Scientist: The target is a ribonuclease from Protostomia, or possibly one domain of it: MLGIDEAGRGPVLGPMVYACALSPISRLNELKTIGLADSKTLNENQRDKLLKEMLNKCDWISAVVHVISPVYITEKMLDKSKTSLNAISHDSAIQLIQSVLNSGVNLVEVYVDTVGKAEHYQTKLQNLFPQLKIRVESKADDIYPIVSAASIFAKVTRDRVLQMWPKEERGSVPEGTGLGSGYPGGKFSSFMLYIKDRICYI

The starting design is this minibinder: SRLERLLRRMERRLERLERRAERTGDPRDRRRAERALQNLRMAIAFAEMAMEQGGPARIVIDEDGQIFFVFN

A model of the two together, with the target as the first chain:
């Protein structure tokens, strides 16, 4: 069984994150016992701890996380086709499902937290994957434990990626930044020193 | 490590794209450099997550530059 959820669709700049969590159907009762509380009420530290517990106790859980950069979102939305945010989201979910199918997993059922109209989205996915049982629901993370697991993967990944994101780029493009102005050597050099320092600790 | 080698490769690619964007002034080259920068930031964040989690983890980058993190 596969669950899909996201993080970062709000007005705050930063990456949008889509995640799927994969579990054998036979593990549903064990999945229910992990204590996947309503992830909306958890703080960042609580979500991080829960992800660590899940990965340490449940080697039968797999996940794929698609991290969608702000530049990609902006390019798609400003393109002549004027791709909507909902279409970007739907395409990410399709890529996650296809990635799992391409891995050779015998996938049977998929549960998705809705983006836009649930009925339209479910019909779109069901037409693309007629061999799968697909359910698209509002607040699917409250209904399906596997969607709640996907929610944790998406939120924790986004929390960690945002720690690497400069604060000035989260809200606006600062005047005279290297990225927007053809890269003054000072700002690029400072970022590259920071990156090289982080790589040394990995 | 395999992950360190990937990150260093991404770093070198970013440097090349930045030099090209500065030289050409082409908006297309600027966008490529900015995507490479954001991908490197995301990859470093995931690499730090993977070190803390201790489980099997990998990074996949597709031909369109989309980045995927894989757990277990």
């Amino acid at each position: 069984m596969l669950g899909i959820d996201e993080a970062g669709r709000g007005p705050v700049l930063g990456p949008m994150v889509y995640a799927c969590a994969l579990s054998p159907i036979s593990r549903l009762n064990e999945l229910k016992t992990i204590g996947l509380a309503d992830s909306k009420t958890l703080n960042e530290n609580q979500r991080d701890k829960l992800l660590k517990e899940m990965l340490n106790k449940c080697d039968w859980i797999s996940a794929v996380v698609h991290v969608i950069s702000p530049v990609y979102i902006t390019e798609k939305m400003l393109d002549k086709s004027k791709t909507s945010l909902n279409a970007i989201s739907h395409d990410s979910a399709i890529q996650l499902i296809q990635s799992v199918l391409n891995s050779g997993v015998n996938l049977v059922e998929v549960y998705v937290d809705t983006v836009g109209k649930a009925e339209h989205y479910q019909t779109k996915l069901q037409n693309l994957f007629p061999q799968l049982k697909i359910r698209v629901e509002s607040k699917a993370d409250d209904i399906y434990p596997i969607v709640s697991a996907a929610s944790i993967f998406a939120k924790v990944t986004r929390d960690r990626v945002l720690q690497m994101w400069p604060k000035e780029e989260r809200g606006s493009v600062p005047e005279g930044t290297g990225l927007g102005s053809g890269y003054p050597g000072g700002k690029f050099s400072s970022f590259m020193l920071y990156i090289k320092d982080r790589i040394c600790y990995i | 490590s395999r992950l360190e080698r990937l990150l260093r490769r991404m770093e070198r690619r970013l440097e090349r794209l930045e030099r090209r964007a500065e030289r050409t002034g082409d908006p297309r080259d600027r966008r490529r450099a900015e995507r490479a920068l954001q991908n490197l930031r995301m990859a470093i964040a995931f690499a730090e997550m993977a070190m803390e989690q201790g489980g099997p983890a990998r990074i996949v980058i597709d031909e369109d530059g989309q980045i995927f993190f894989v757990f277990n």

Colleague: Every structure and effect we discuss is predicted, and none comes from measurement.

Scientist: The starting design is our template, the best design so far. In the first round, L37T replaces a leucine in the binder's second helix that rests against the target's Leu179, Tyr183 and Phe191. Is predicted binding gained or reduced?

Colleague: Neither; it's essentially unchanged. Thr37 makes no lasting contact, but the pose shifts and the binder's Arg41 reaches the target's Met164, which may compensate. The template keeps leucine.

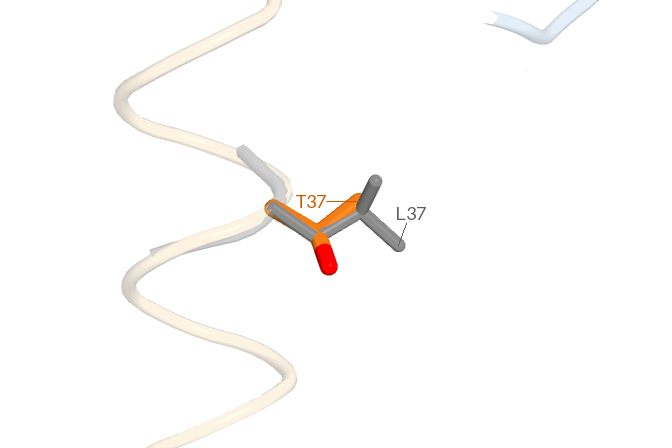
L37T, with the old binder laid onto the new pose, the old side chain gray, the new one orange, and no target residue (otherwise blue) near enough to draw. The close-ups each come from a single predicted structure, whose polar contacts are dashed; the description keeps to bonds found in a majority of the models.

Scientist: In the same helix, Arg41 lies against the target's Trp165, Pro166 and Phe191 and forms a salt bridge with its Glu169. Is the R41M variant predicted to be a stronger binder?

Colleague: Yes, stronger. Met41 gives up the salt bridge, keeps the other contacts and adds the target's Met164. These neighbors are largely nonpolar, so a flexible, uncharged side chain probably suits them better. R41M joins the template.

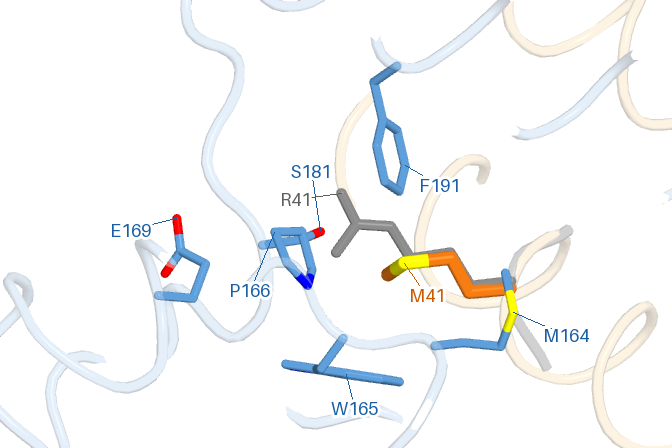
R41M with the target's Met164, Trp165, Pro166, Glu169 and Phe191.

Scientist: Arg30, earlier in that helix, only grazes the target's Tyr183. How does R30W compare with the template?

Colleague: It probably matches it in the predictions. Trp30 meets the target's Phe188, but the binder's Arg31 and Met51 lose packing against the target's Glu75 and Tyr201. Gains and losses may cancel, and Arg30 stays.

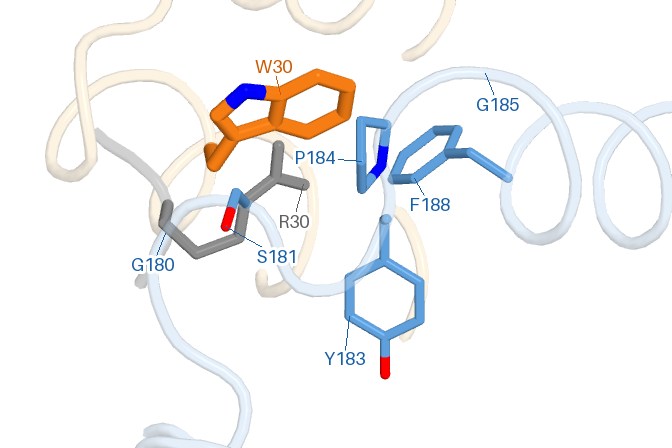
R30W with the target's Tyr183, Pro184 and Phe188.

Scientist: The second helix's Met42 touches the target's Val67, Ser69, Val161 and Trp165. Does M42L raise or lower predicted binding?

Colleague: It lowers it. Leu42 holds only Val67 and Val161, and the binder's nearby Gln38 loses some packing too. Leucine is also hydrophobic, but its shorter, branched shape seems unable to span this site. We keep methionine.

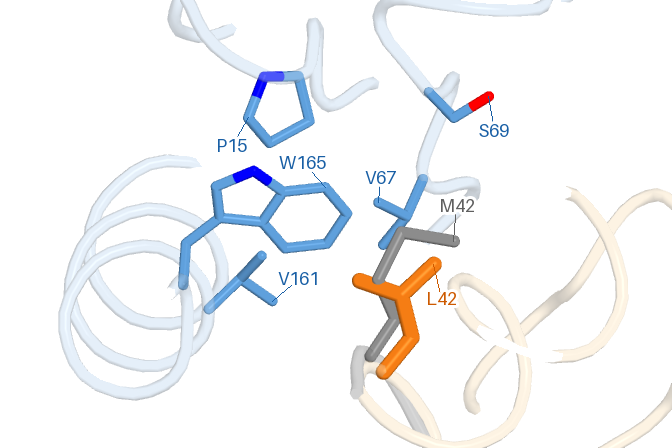
M42L with the target's Val67, Ser69, Val161 and Trp165.

Scientist: Glu4, in the binder's first helix, just brushes the target's Ile199 and Ile202. Is E4R expected to bind more strongly?

Colleague: No, about as well. Arg4 leans on Ile202 but finds no salt bridge, so charge appears to matter little at this edge. The template is unchanged.

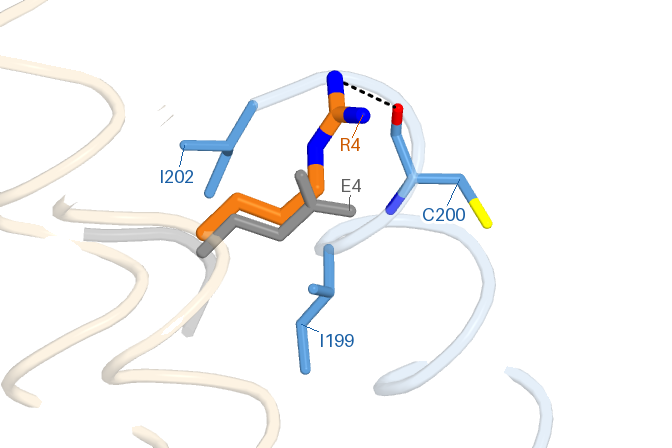
E4R with the target's Ile199, Cys200 and Ile202.

Scientist: Gln38, in the second helix, hydrogen-bonds to the target's Ser69 and the backbone of Val71, and also touches its Pro70 and Trp165. Evaluate Q38I against the template.

Colleague: It is predicted to underperform. Ile38 packs against the target's Val71, Trp165 and Leu179, but its side chain cannot hydrogen-bond. The binder's Arg31 also loses its salt bridge to the target's Glu75. The nonpolar packing apparently doesn't repay those losses, so glutamine stays.

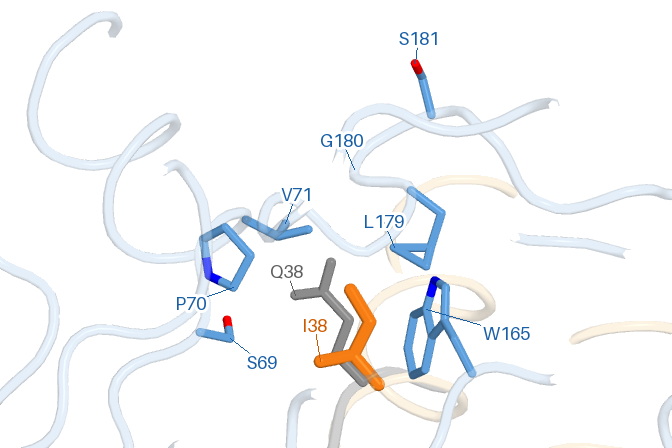
Q38I with the target's Ser69, Pro70, Val71, Trp165 and Leu179.

Scientist: Phe68 sits on the binder's second strand, which pairs with a target strand. Its ring covers the target's Val64, His66, Gln95 and Leu96. Is predicted binding gained or reduced with F68V?

Colleague: Greatly reduced. Val68 reaches only His66, and the binder's Gln66 loses its hydrogen bond to that histidine. Valine generally suits strands, but it is probably much too small to cover this patch. Phe68 remains.

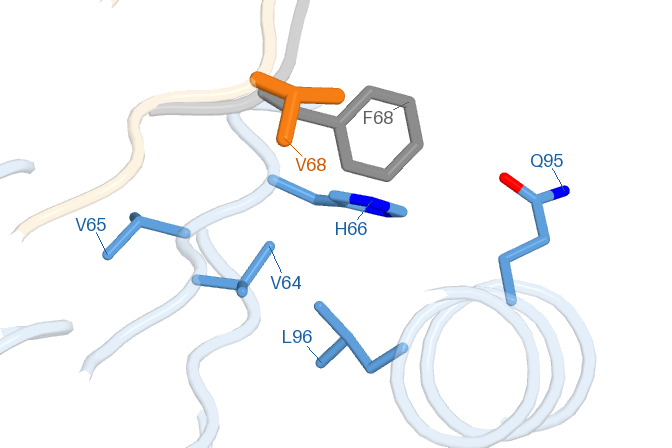
F68V with the target's Val64, His66, Gln95 and Leu96.

Scientist: Gln53, near the end of the second helix, rests on the target's Lys52 and Leu55. Is Q53L a stronger binder in the predictions?

Colleague: No, it binds about as well. Leu53 touches the same residues, so a nonpolar side chain of similar size seems to add little. It isn't carried forward.

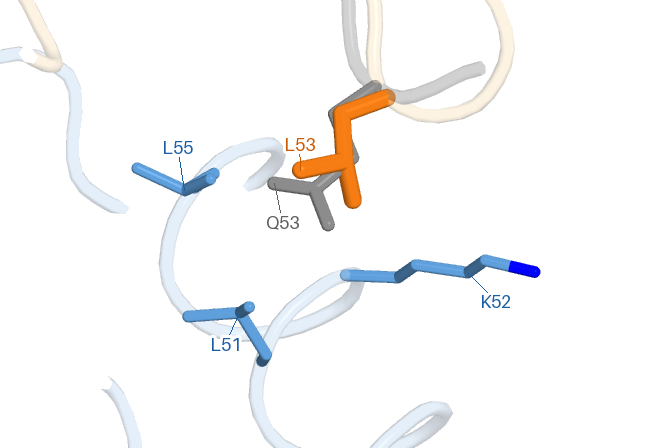
Q53L with the target's Leu51, Lys52 and Leu55.

Scientist: The first helix's Glu18 lies against the target's Phe188. How does E18M measure up to the template?

Colleague: They are predicted to be about level. Met18 adds the target's Leu179 and Met192, but the binder's Leu14 loses Phe188 and its Leu37 loses the target's Tyr183. Methionine may simply be taking over surface its neighbors already covered. Glu18 stays.

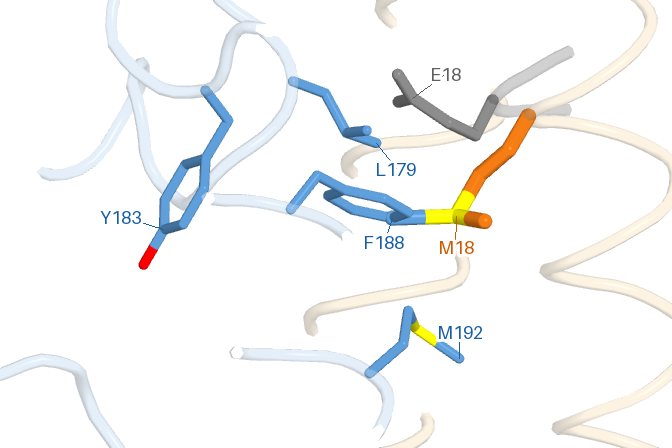
E18M with the target's Leu179, Tyr183, Phe188 and Met192.

Scientist: Back to Gln38, with its hydrogen bonds to the target's Ser69 and Val71. Does predicted binding rise or fall with Q38R?

Colleague: Neither; it holds about steady. Arg38 gives up those bonds and lies against the target's Trp165, Pro166 and Glu169. The pose shifts, bringing the binder's Met42 and Ala45 onto the target's Met164 while the first helix loses some contacts. So the hydrogen bonds seem replaceable, perhaps through a rearrangement that isoleucine didn't produce. The template keeps Gln38.

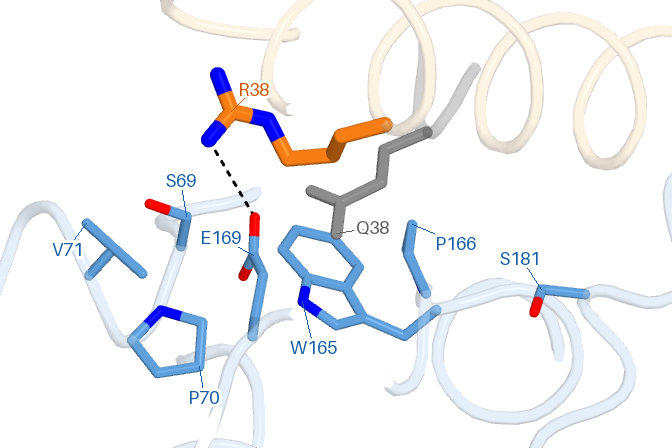
Q38R with the target's Ser69, Val71, Trp165, Pro166 and Glu169.

Scientist: Q53F again replaces the glutamine resting on the target's Lys52 and Leu55. Is this variant predicted to bind more strongly?

Colleague: Yes, more strongly. Phe53 leaves Leu55, keeps Lys52 and reaches the target's Asp48, Leu51, Val156 and Arg160. Since leucine made little difference, the ring's size and flat shape probably matter more than hydrophobicity alone. Such a ring can pack against nonpolar residues and the carbon stems of charged ones. Q53F joins R41M in the template.

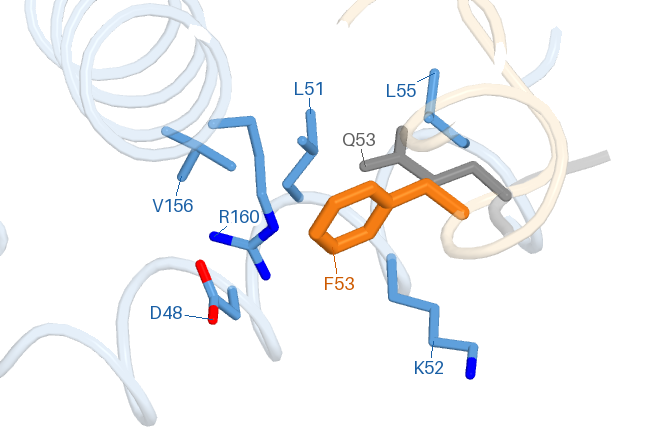
Q53F with the target's Asp48, Leu51, Lys52, Leu55, Val156 and Arg160.

Scientist: On the second strand, Phe69 makes a backbone hydrogen bond with the target's Val65, and its ring touches the target's Val67, Thr157 and Val161. Evaluate F69L against this template.

Colleague: It probably underperforms, going by the predictions. Leu69 preserves the backbone bond but loses the ring's packing. Strand pairing alone seems insufficient without a side chain that fills the adjoining space. We retain Phe69.

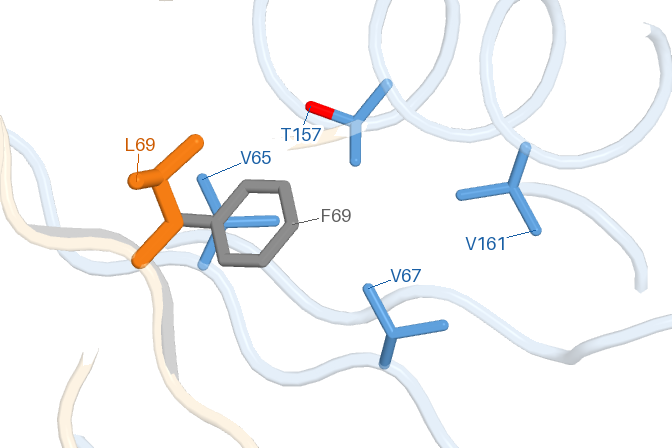
F69L with the target's Val65, Val67, Thr157 and Val161.

Scientist: Next along that strand, Val70 hardly reaches the target's Ala63. Is predicted binding gained or reduced with V70I?

Colleague: Neither; it's about the same. Ile70 touches the target's Val64, while the binder's Leu37 loses the target's Leu179. One extra carbon here probably buries too little surface to matter. Valine stays.

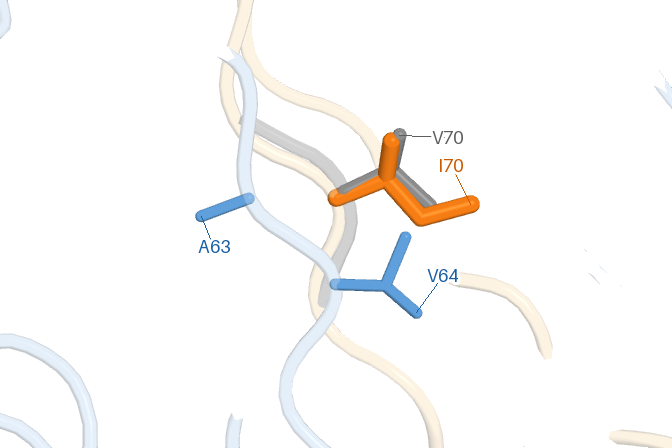
V70I with the target's Ala63 and Val64.

Scientist: Met49, in the second helix, lies across the target's Val156, Thr157 and Arg160. Is M49A expected to be a stronger binder?

Colleague: No, a weaker one. Ala49 barely reaches Arg160, and the binder's Phe69 loses the target's Val161. Alanine favors helices, but it likely leaves a gap that contacts gained elsewhere don't offset. Met49 is kept.

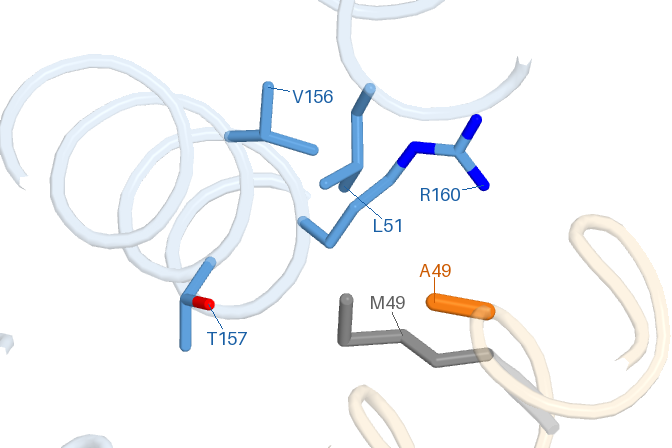
M49A with the target's Leu51, Val156, Thr157 and Arg160.

Scientist: E18D shortens the first-helix glutamate that touches the target's Phe188. How does it compare with the template?

Colleague: It is expected to match it. Asp18 keeps Phe188 and adds a hydrogen bond to the target's Tyr183, though the binder's Leu37 loses the target's Leu179. With methionine also neutral, this position looks tolerant. We leave it as glutamate.

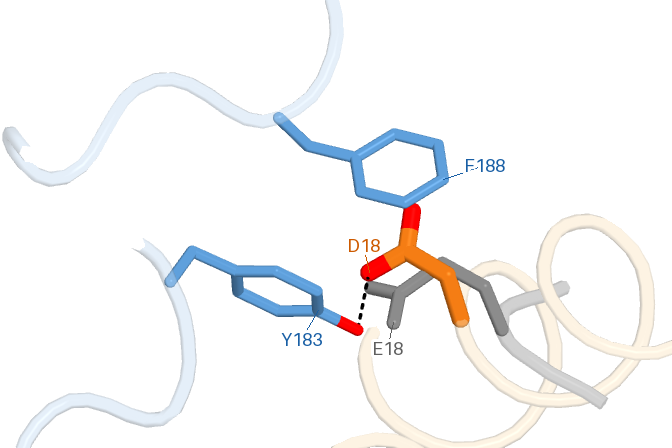
E18D with the target's Tyr183 and Phe188.

Scientist: Glu15, also in the first helix, forms a salt bridge with the target's Lys196. Does E15R strengthen or weaken predicted binding?

Colleague: Neither, to any clear degree. Arg15 has no stable target contact, and the pose shifts. The binder's Glu4 and Leu7 now meet the target's Met192, and its Glu11 meets the target's Phe188, while other first-helix contacts disappear. That repacking may make up for the lost salt bridge. Glu15 stays.

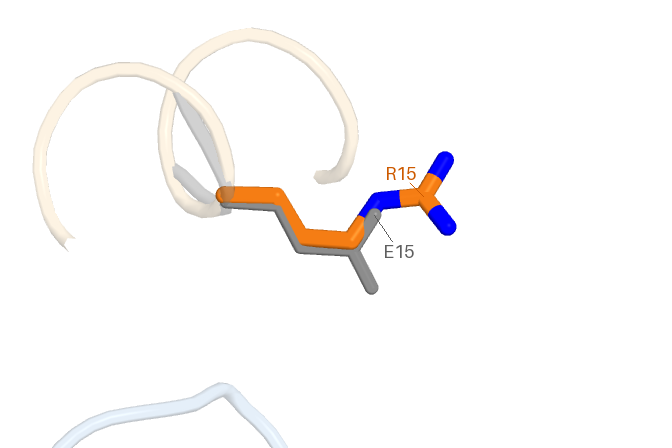
E15R, with the old binder laid onto the new pose and no target residue near enough to draw.

Scientist: Which design comes out best overall?

Colleague: The R41M/Q53F variant, which is predicted to bind better than the starting design and has a confidently modelled interface: SRLERLLRRMERRLERLERRAERTGDPRDRRRAERALQNLMMAIAFAEMAMEFGGPARIVIDEDGQIFFVFN

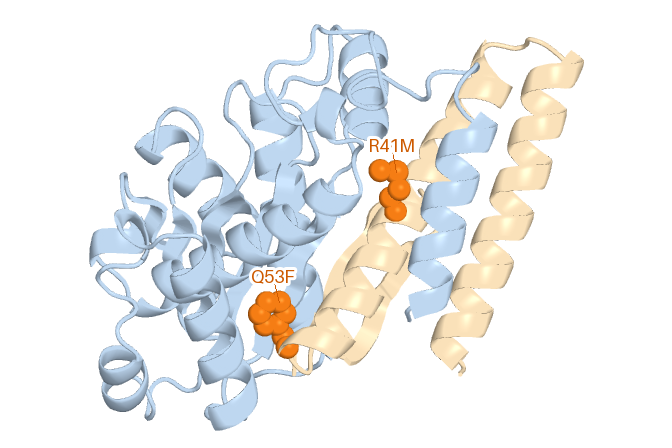
The whole final complex, with the target pale blue, the binder pale orange and the side chains changed by R41M/Q53F as orange spheres.

Scientist: What does this target want from a binder?

Colleague: The predictions favor a paired strand and a neighboring helix, both with side chains large enough to cover the target's nonpolar patches. On the binder's strand, keep Phe68 over the target's Val64, His66 and Leu96, and Phe69 against its Val67, Thr157 and Val161. The binder's Ile67 and Phe71 also pair through their backbones, though neither was varied.

Along the binder's second helix, they favor flexible methionines: Met41 by the target's Met164, Trp165 and Phe191, Met42 by its Val67 and Ser69, and Met49 by its Val156, Thr157 and Arg160. Binder position 53 does best with an aromatic ring reaching the target's Leu51 and Val156. At position 38, glutamine supplies hydrogen bonds, and arginine does about as well in a shifted pose.

Avoid shrinking the binder's Phe69, Met49 and above all Phe68, and avoid leucine at 42 or isoleucine at 38. Binder positions 4, 15, 18, 30, 37 and 70 tolerate the substitutions tried without a predicted gain, so an added contact is worth judging alongside what the rest of the interface gives up.